User: The target is an actinomycete lipid/polyisoprenoid-binding YceI-like domain-containing protein: MGTTAAVAPGLTAGTWNIDPSHSEVTFAIRHLMTKVRGSFTEFSGAFQIADELADSTATVEIQMASIDTRNADRDKHVRTADVLDVDNHPTMTFVSTGVRSEGGDHYLDGDLTIRGVSRPVSLAVEFNGVGDDPWGGFRAGFTATAEINRKDWGIEFNVPLGGDKALLGDKVAIQLEIQAVRA

The starting minibinder is: SNFNPDEQEELADARETYKDYKEMKKGIKKQVKVAKNKPYAESNLKDFDEQLEFKKSKLTPKVLAQVEAEN

The two are predicted to dock like this:
Amino acid sequence: MGTTAAVAPGLTAGTWNIDPSHSEVTFAIRHLMTKVRGSFTEFSGAFQIADELADSTATVEIQMASIDTRNADRDKHVRTADVLDVDNHPTMTFVSTGVRSEGGDHYLDGDLTIRGVSRPVSLAVEFNGVGDDPWGGFRAGFTATAEINRKDWGIEFNVPLGGDKALLGDKVAIQLEIQAVRA
Amino acid sequence: SNFNPDEQEELADARETYKDYKEMKKGIKKQVKVAKNKPYAESNLKDFDEQLEFKKSKLTPKVLAQVEAEN
């Protein structure tokens, strides 16, 4: 694993704070015959970038009540104890445990805690570059993806629909579009 | 009617999809009848009907007419 400067030019050592108004935390799951896409609209987090990329860390906190699947009845149900139980588990957290580089691909490993259950996940991360913003700040862009099985967190709500069909899929595709501002 | 190879493939896919639709619709209607969260259950039925109409709109008229006649 090389230095951060070699791998991600301009991503200088120090703290980079996620800008939630220019970032998106999104997911997709099969619902009936198609995928439903949703997002969480309230979150915060930061990267601690080291001179060696492998020593860098990230933390994210997501407010679970901010779920938005563009369907008010679904969002209300998802917040209940049947699904995310947001009253008892108001946040989802990601705390990194390591950074890996494999043949030019980069992964941010960490513990994802949903509904009080922690499981390791790996995010495939693409560095999109850095640049000055119109507000006097300096920003870095990233895209991160993963696929999880919600049952690994005990989130098993479903509705059998006959035969081997069910209302929801088990796999959840995660896509993050992140801008972070140099502190 | 006379279906060429591309239309035969589209028709086969549509037949399988219609089988899935019929099974799913039965399950969703049962959910609406028995669910304690009626608004959520009715929202799922509405979503199903909308998804079905969208998938029908992707079929050629000839294939659509055939599968609807079969069902």
């Amino acid at each position: 694993m090389g230095t951060t400067a070699a791998v991600a030019p301009g991503l200088t050592a120090g703290t980079w704070n996620i800008d939630p108004s220019h970032s998106e935390v999104t997911f997709a799951i099969r619902h009936l015959m198609t995928k439903v896409r949703g997002s969480f609209t309230e979150f915060s987090g930061a990267f601690q970038i080291a001179d060696e990329l492998a020593d860098s860390t990230a933390t994210v906190e997501i407010q679970m009540a901010s779920i938005d699947t563009r369907n008010a009845d679904r969002d209300k149900h998802v917040r209940t104890a049947d699904v995310l139980d947001v009253d008892n588990h108001p946040t989802m957290t990601f705390v990194s445990t390591g950074v890996r580089s494999e043949g030019g691909d980069h992964y941010l490993d960490g513990d994802l805690t949903i509904r009080g259950v922690s499981r390791p996940v790996s995010l495939a991360v693409e560095f999109n570059g850095v640049g000055d913003d119109p507000w006097g700040g300096f920003r870095a862009g990233f895209t991160a993806t993963a696929e999880i099985n919600r049952k690994d967190w005990g989130i098993e709500f479903n509705v059998p629909l006959g035969g081997d069909k069910a209302l929801l899929g088990d796999k959840v595709a995660i896509q993050l579009e992140i801008q972070a501002v140099r502190a | 009617s006379n279906f060429n190879p591309d239309e035969q493939e589209e028709l086969a896919d549509a037949r399988e999809t219609y089988k899935d639709y019929k099974e799913m619709k039965k399950g969703i209607k049962k959910q609406v009848k028995v669910a304690k969260n009626k608004p959520y259950a009715e929202s799922n039925l509405k979503d199903f009907d909308e998804q079905l109409e969208f998938k029908k709109s992707k079929l050629t008229p000839k294939v659509l007419a055939q599968v609807e006649a079969e069902n």

Where do they meet?

Reply: Two binder helices cover the target's hydrophobic loop residues Leu32, Met33, Phe157, Val159, Leu161 and Leu167, with polar partners including target His31, Thr34, Arg74 and Lys165. All structures and outcomes here are computed predictions, not measurements.

User: Call the best binder so far the parent. Is weaker binding predicted with glycine 27 to isoleucine plus aspartate 47 to tyrosine?

Reply: Yes, much weaker binding is predicted. In the parent, Gly27 grazes target Leu161, while Asp47 lies against target His31 and forms a salt bridge with Arg74. The variant cannot be placed reliably, so crowding by either larger side chain is only a possible explanation.

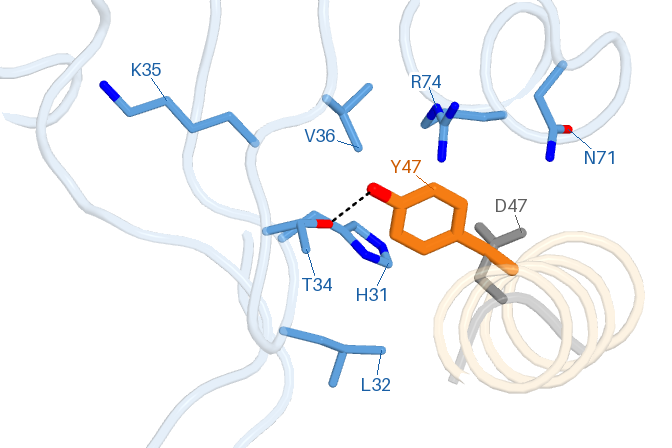
Aspartate 47 to tyrosine, with the old side chain gray, the new one orange, and target residues including His31 and Arg74 blue. In every panel, a dashed line is a polar contact in that particular model; the text follows the consensus of the predictions, so the two can differ.

User: Would asparagine 37 to threonine plus asparagine 44 to leucine hurt binding?

Reply: Yes, it's predicted to hurt badly. The binder's loop residue Asn37 only brushes target His77, but Asn44, on the second helix, hydrogen-bonds to target His31 and touches Leu167. Leucine cannot make that bond, which may be why no dependable complex emerges.

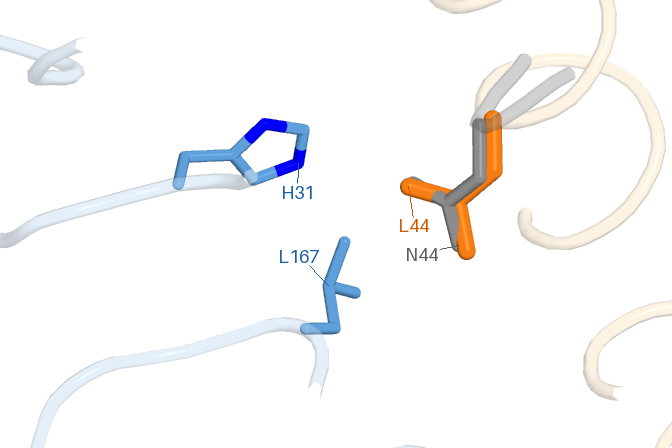
Asparagine 44 to leucine, beside target His31 and Leu167.

User: Would asparagine 37 to tyrosine plus tyrosine 40 to leucine be expected to raise or lower binding?

Reply: Lower it, the prediction says. The parent's Tyr40 rests against target Arg74, His77 and Phe157, a surface leucine may cover less well. However, the variant's placement is uncertain, and the new loop tyrosine could also contribute.

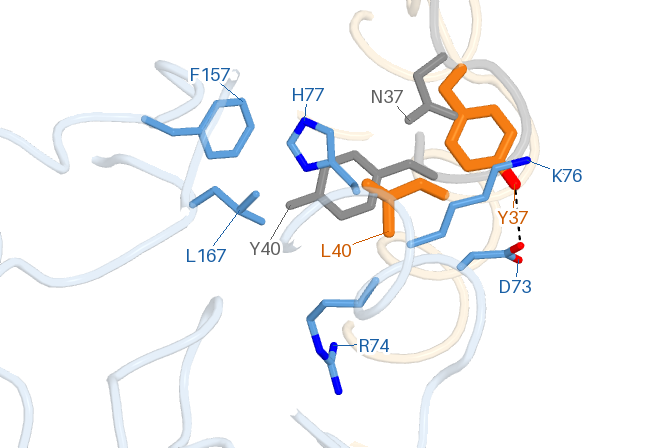
Tyrosine 40 to leucine and asparagine 37 to tyrosine, near target Arg74, His77 and Phe157.

User: If we introduce asparagine 44 to aspartate and aspartate 47 to glutamate, should we expect improvement?

Reply: No, expect a steep decline, with no trustworthy bound structure. Though conservative, these substitutions add charge beside target His31 and lengthen the side chain paired with target Arg74. Either might upset the polar contacts.

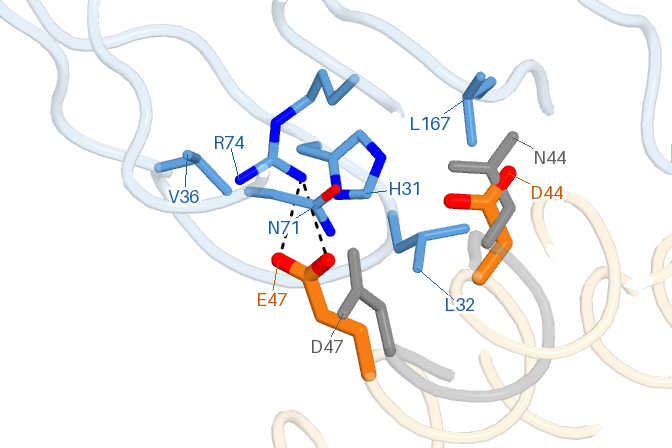
Asparagine 44 to aspartate and aspartate 47 to glutamate, near target His31, Arg74 and Leu167.

User: Can you tell me whether asparagine 44 to methionine alone improves predicted affinity?

Reply: No, predicted affinity drops sharply. The new contacts are uncertain, but this variant isolates position 44. The likely inference is that a hydrophobic side chain near target Leu167 cannot replace the compact amide bonded to target His31.

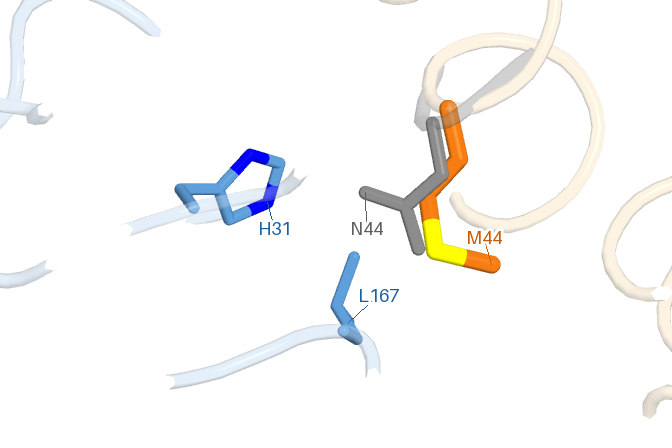
Asparagine 44 to methionine, beside target His31 and Leu167.

User: Can the variant with isoleucine 28 to leucine and asparagine 44 to arginine out-bind the parent?

Reply: No, it is predicted to fall far short, without a reliable bound position. The parent's Ile28 sits against target Leu32 and Leu161. Leucine preserves that chemistry, so suspicion falls mainly on the long, charged arginine replacing Asn44.

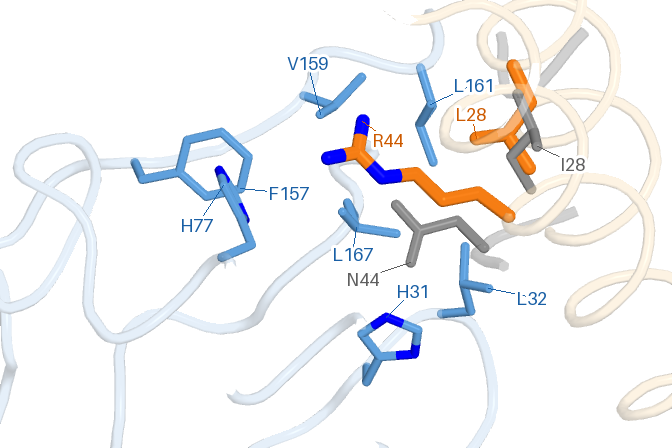
Isoleucine 28 to leucine and asparagine 44 to arginine, near target His31, Leu32 and Leu161.

User: Would the glutamate 23 to isoleucine variant be expected to bind less well than the parent?

Reply: No, much better binding is expected. On the first helix, Glu23 only skims target Leu161, Gly162 and Lys165, whereas Ile23 settles against Gly162. Glycine leaves the target's backbone accessible, and a nonpolar side chain plausibly covers it better. This variant becomes the parent.

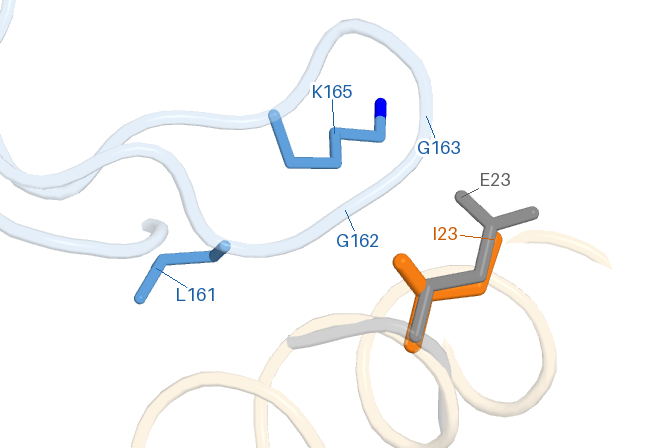
Glutamate 23 to isoleucine, beside target Leu161, Gly162 and Lys165.

User: Would isoleucine 28 to leucine plus glutamine 31 to tyrosine hurt how the binder sticks?

Reply: No, it's predicted to help. Position 28 still meets target Leu32 and Leu161, and position 31 still meets target Val159. The aromatic ring or leucine's different branching may fit this hydrophobic patch better, though their effects cannot be separated. Both carry forward.

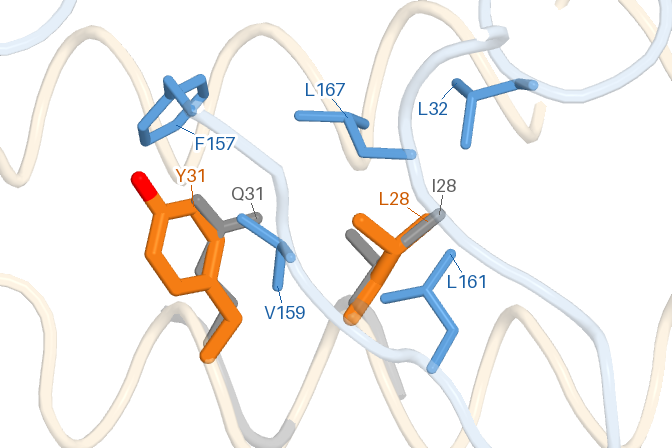
Isoleucine 28 to leucine and glutamine 31 to tyrosine, near target Leu32, Val159 and Leu161.

User: Relative to that parent, would asparagine 37 to aspartate plus phenylalanine 48 to leucine be expected to raise or lower binding?

Reply: A large rise is expected. Leu48 keeps phenylalanine's contacts with target Leu32 and Met33, Asp37 still only grazes target His77, and binder Tyr21 gains contact with Met33. These modest changes don't readily explain so large a gain. Both substitutions join the parent.

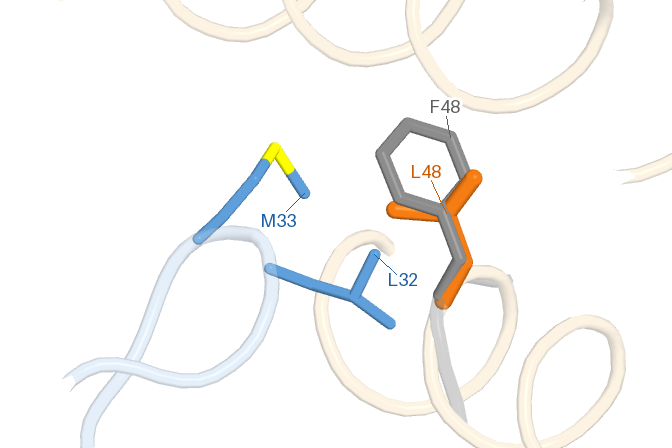
Phenylalanine 48 to leucine, beside target Leu32 and Met33.

User: If we introduce isoleucine 23 to histidine and aspartate 37 to leucine, should the binder improve?

Reply: No, expect a decline. His23 keeps isoleucine's contacts and hydrogen-bonds to the target backbone at Leu161 and Gly162. However, Leu37 has no lasting target contact, and binder Met24, Leu28 and Tyr40 lose their packing with target Lys165, Leu32 and Arg74, respectively. The added bonds apparently don't compensate.

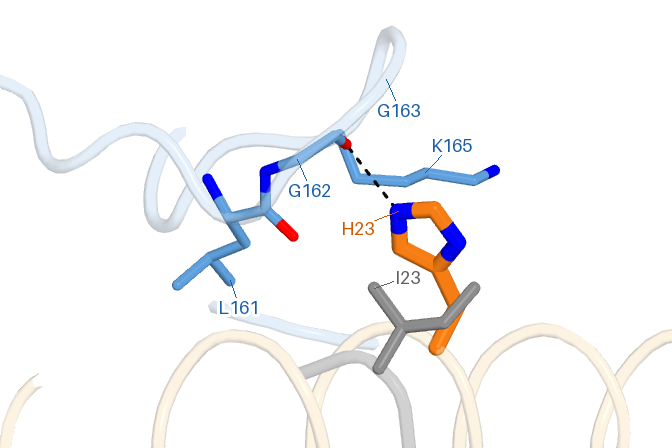
Isoleucine 23 to histidine, beside target Leu161, Gly162 and Lys165.

User: Can you tell me whether aspartate 47 to alanine plus leucine 52 to methionine improves predicted affinity?

Reply: No, predicted affinity is about steady, so the parent stays. Ala47 gives up the salt bridge to target Arg74, while Met52 makes fuller contact with target Met33 and binder Thr17 loses it. Either the bridge matters little or the changes offset each other.

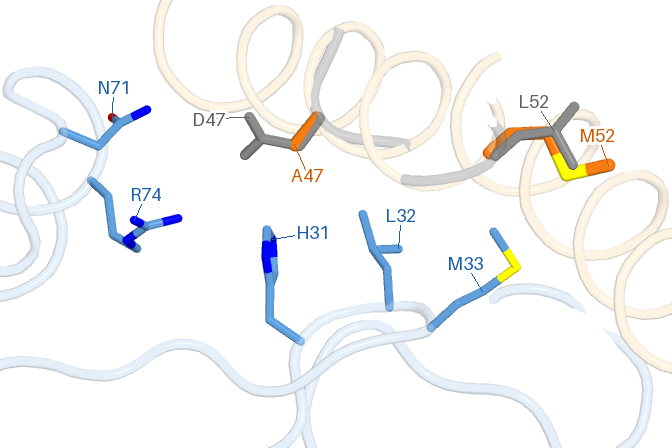
Aspartate 47 to alanine and leucine 52 to methionine, near target His31, Met33 and Arg74.

User: Can tyrosine 21 to isoleucine with leucine 28 to glutamine beat the parent?

Reply: No, modelled binding falls far short. Ile21 scarcely reaches target Met33, and polar Gln28 loosens the contact with target Leu32 and Leu161. Binder Tyr40 and Asn44 also shift, losing target Phe157 and Leu167, respectively. Poorer hydrophobic coverage is the likely cause.

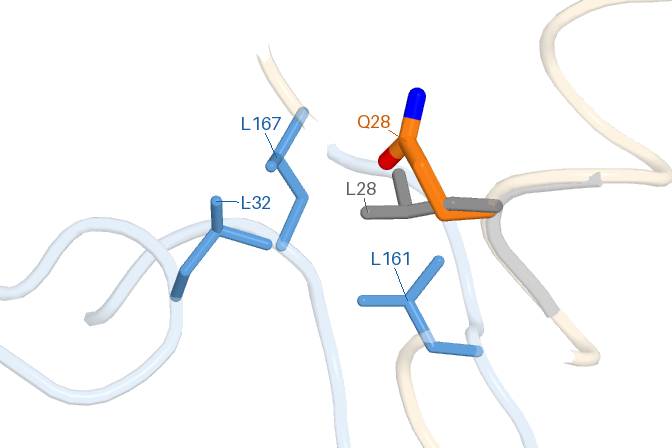
Leucine 28 to glutamine, beside target Leu32, Leu161 and Leu167.

User: Is weaker binding expected with aspartate 20 to tyrosine plus isoleucine 23 to phenylalanine?

Reply: Yes, weaker binding is predicted. Tyr20 touches target Met33 and Lys165 but forfeits the salt bridge to that lysine, and binder Met24 loses Met33. Phe23 retains isoleucine's partners. Lost charge pairing or added bulk could be responsible.

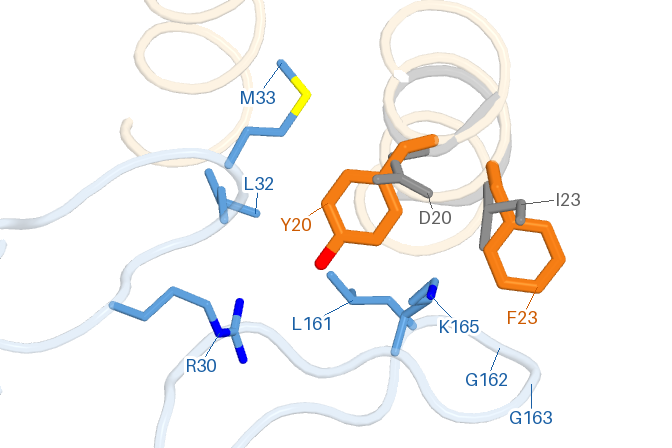
Aspartate 20 to tyrosine and isoleucine 23 to phenylalanine, near target Met33, Gly162 and Lys165.

User: Would tyrosine 40 to isoleucine plus leucine 48 to tryptophan hurt binding?

Reply: Yes, it's predicted to hurt severely. Isoleucine removes the ring lying against target Arg74, His77 and Phe157, while tryptophan may crowd target Leu32 and Met33. Without a dependable complex, both explanations remain tentative.

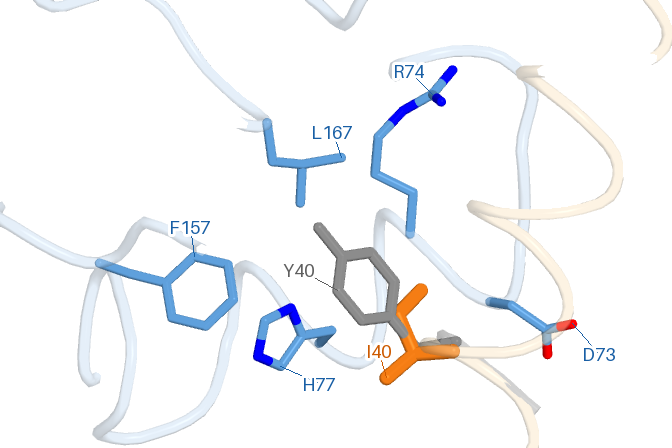
Tyrosine 40 to isoleucine, beside target Arg74, His77 and Phe157.

User: Would tyrosine 21 to phenylalanine plus aspartate 49 to glutamate be expected to raise or lower binding?

Reply: Neither; predicted binding is roughly unchanged, and the parent stays. Phe21 preserves the contact with target Met33, suggesting the hydroxyl is dispensable. Neither acid at binder position 49 consistently reaches the target.

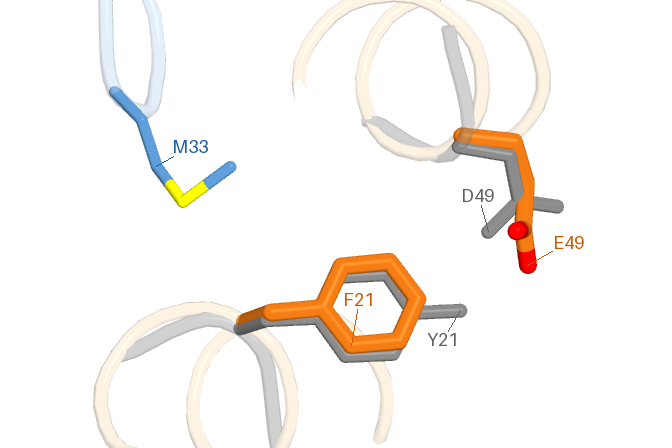
Tyrosine 21 to phenylalanine and aspartate 49 to glutamate, with target Met33.

User: Which variant comes out best overall?

Reply: The one combining glutamate 23 to isoleucine, isoleucine 28 to leucine, glutamine 31 to tyrosine, asparagine 37 to aspartate and phenylalanine 48 to leucine. It is predicted to bind far better than the start, and its sequence is: SNFNPDEQEELADARETYKDYKIMKKGLKKYVKVAKDKPYAESNLKDLDEQLEFKKSKLTPKVLAQVEAEN

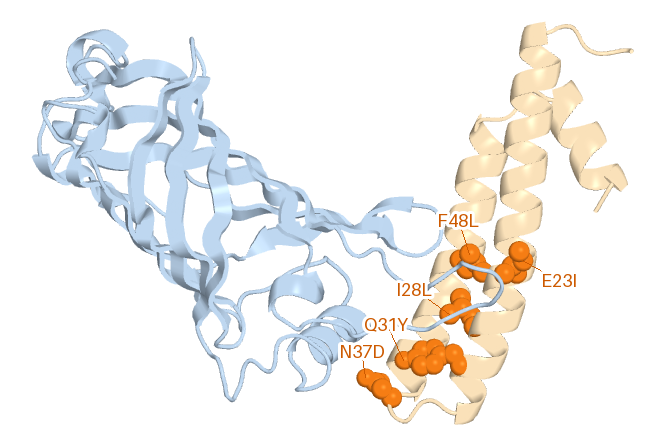
The final complex, with the target pale blue, the binder pale orange, and side chains differing from the start as orange spheres.

User: What does this target want from a binder?

Reply: On the first helix, the predictions favor hydrophobic coverage: Ile23 against target Gly162, an aromatic ring at 21 against target Met33, Met24 and Leu28 over target Leu32 and Leu161, and Tyr31 against target Val159. Asp20 supplies a negative charge for target Lys165.

On the second, they favor Tyr40 against target Arg74, His77 and Phe157, Asn44 bonded to target His31, and Leu48 over target Leu32 and Met33. Gln51, never varied, hydrogen-bonds to the nearby target backbone.

The evidence is clearest for Ile23 and Asn44, since the other substitutions come in pairs. The predictions argue against replacing Asn44 and, more tentatively, against a polar residue at 28, losing the ring at 40, or bulky replacements at 20, 27, 47 and 48.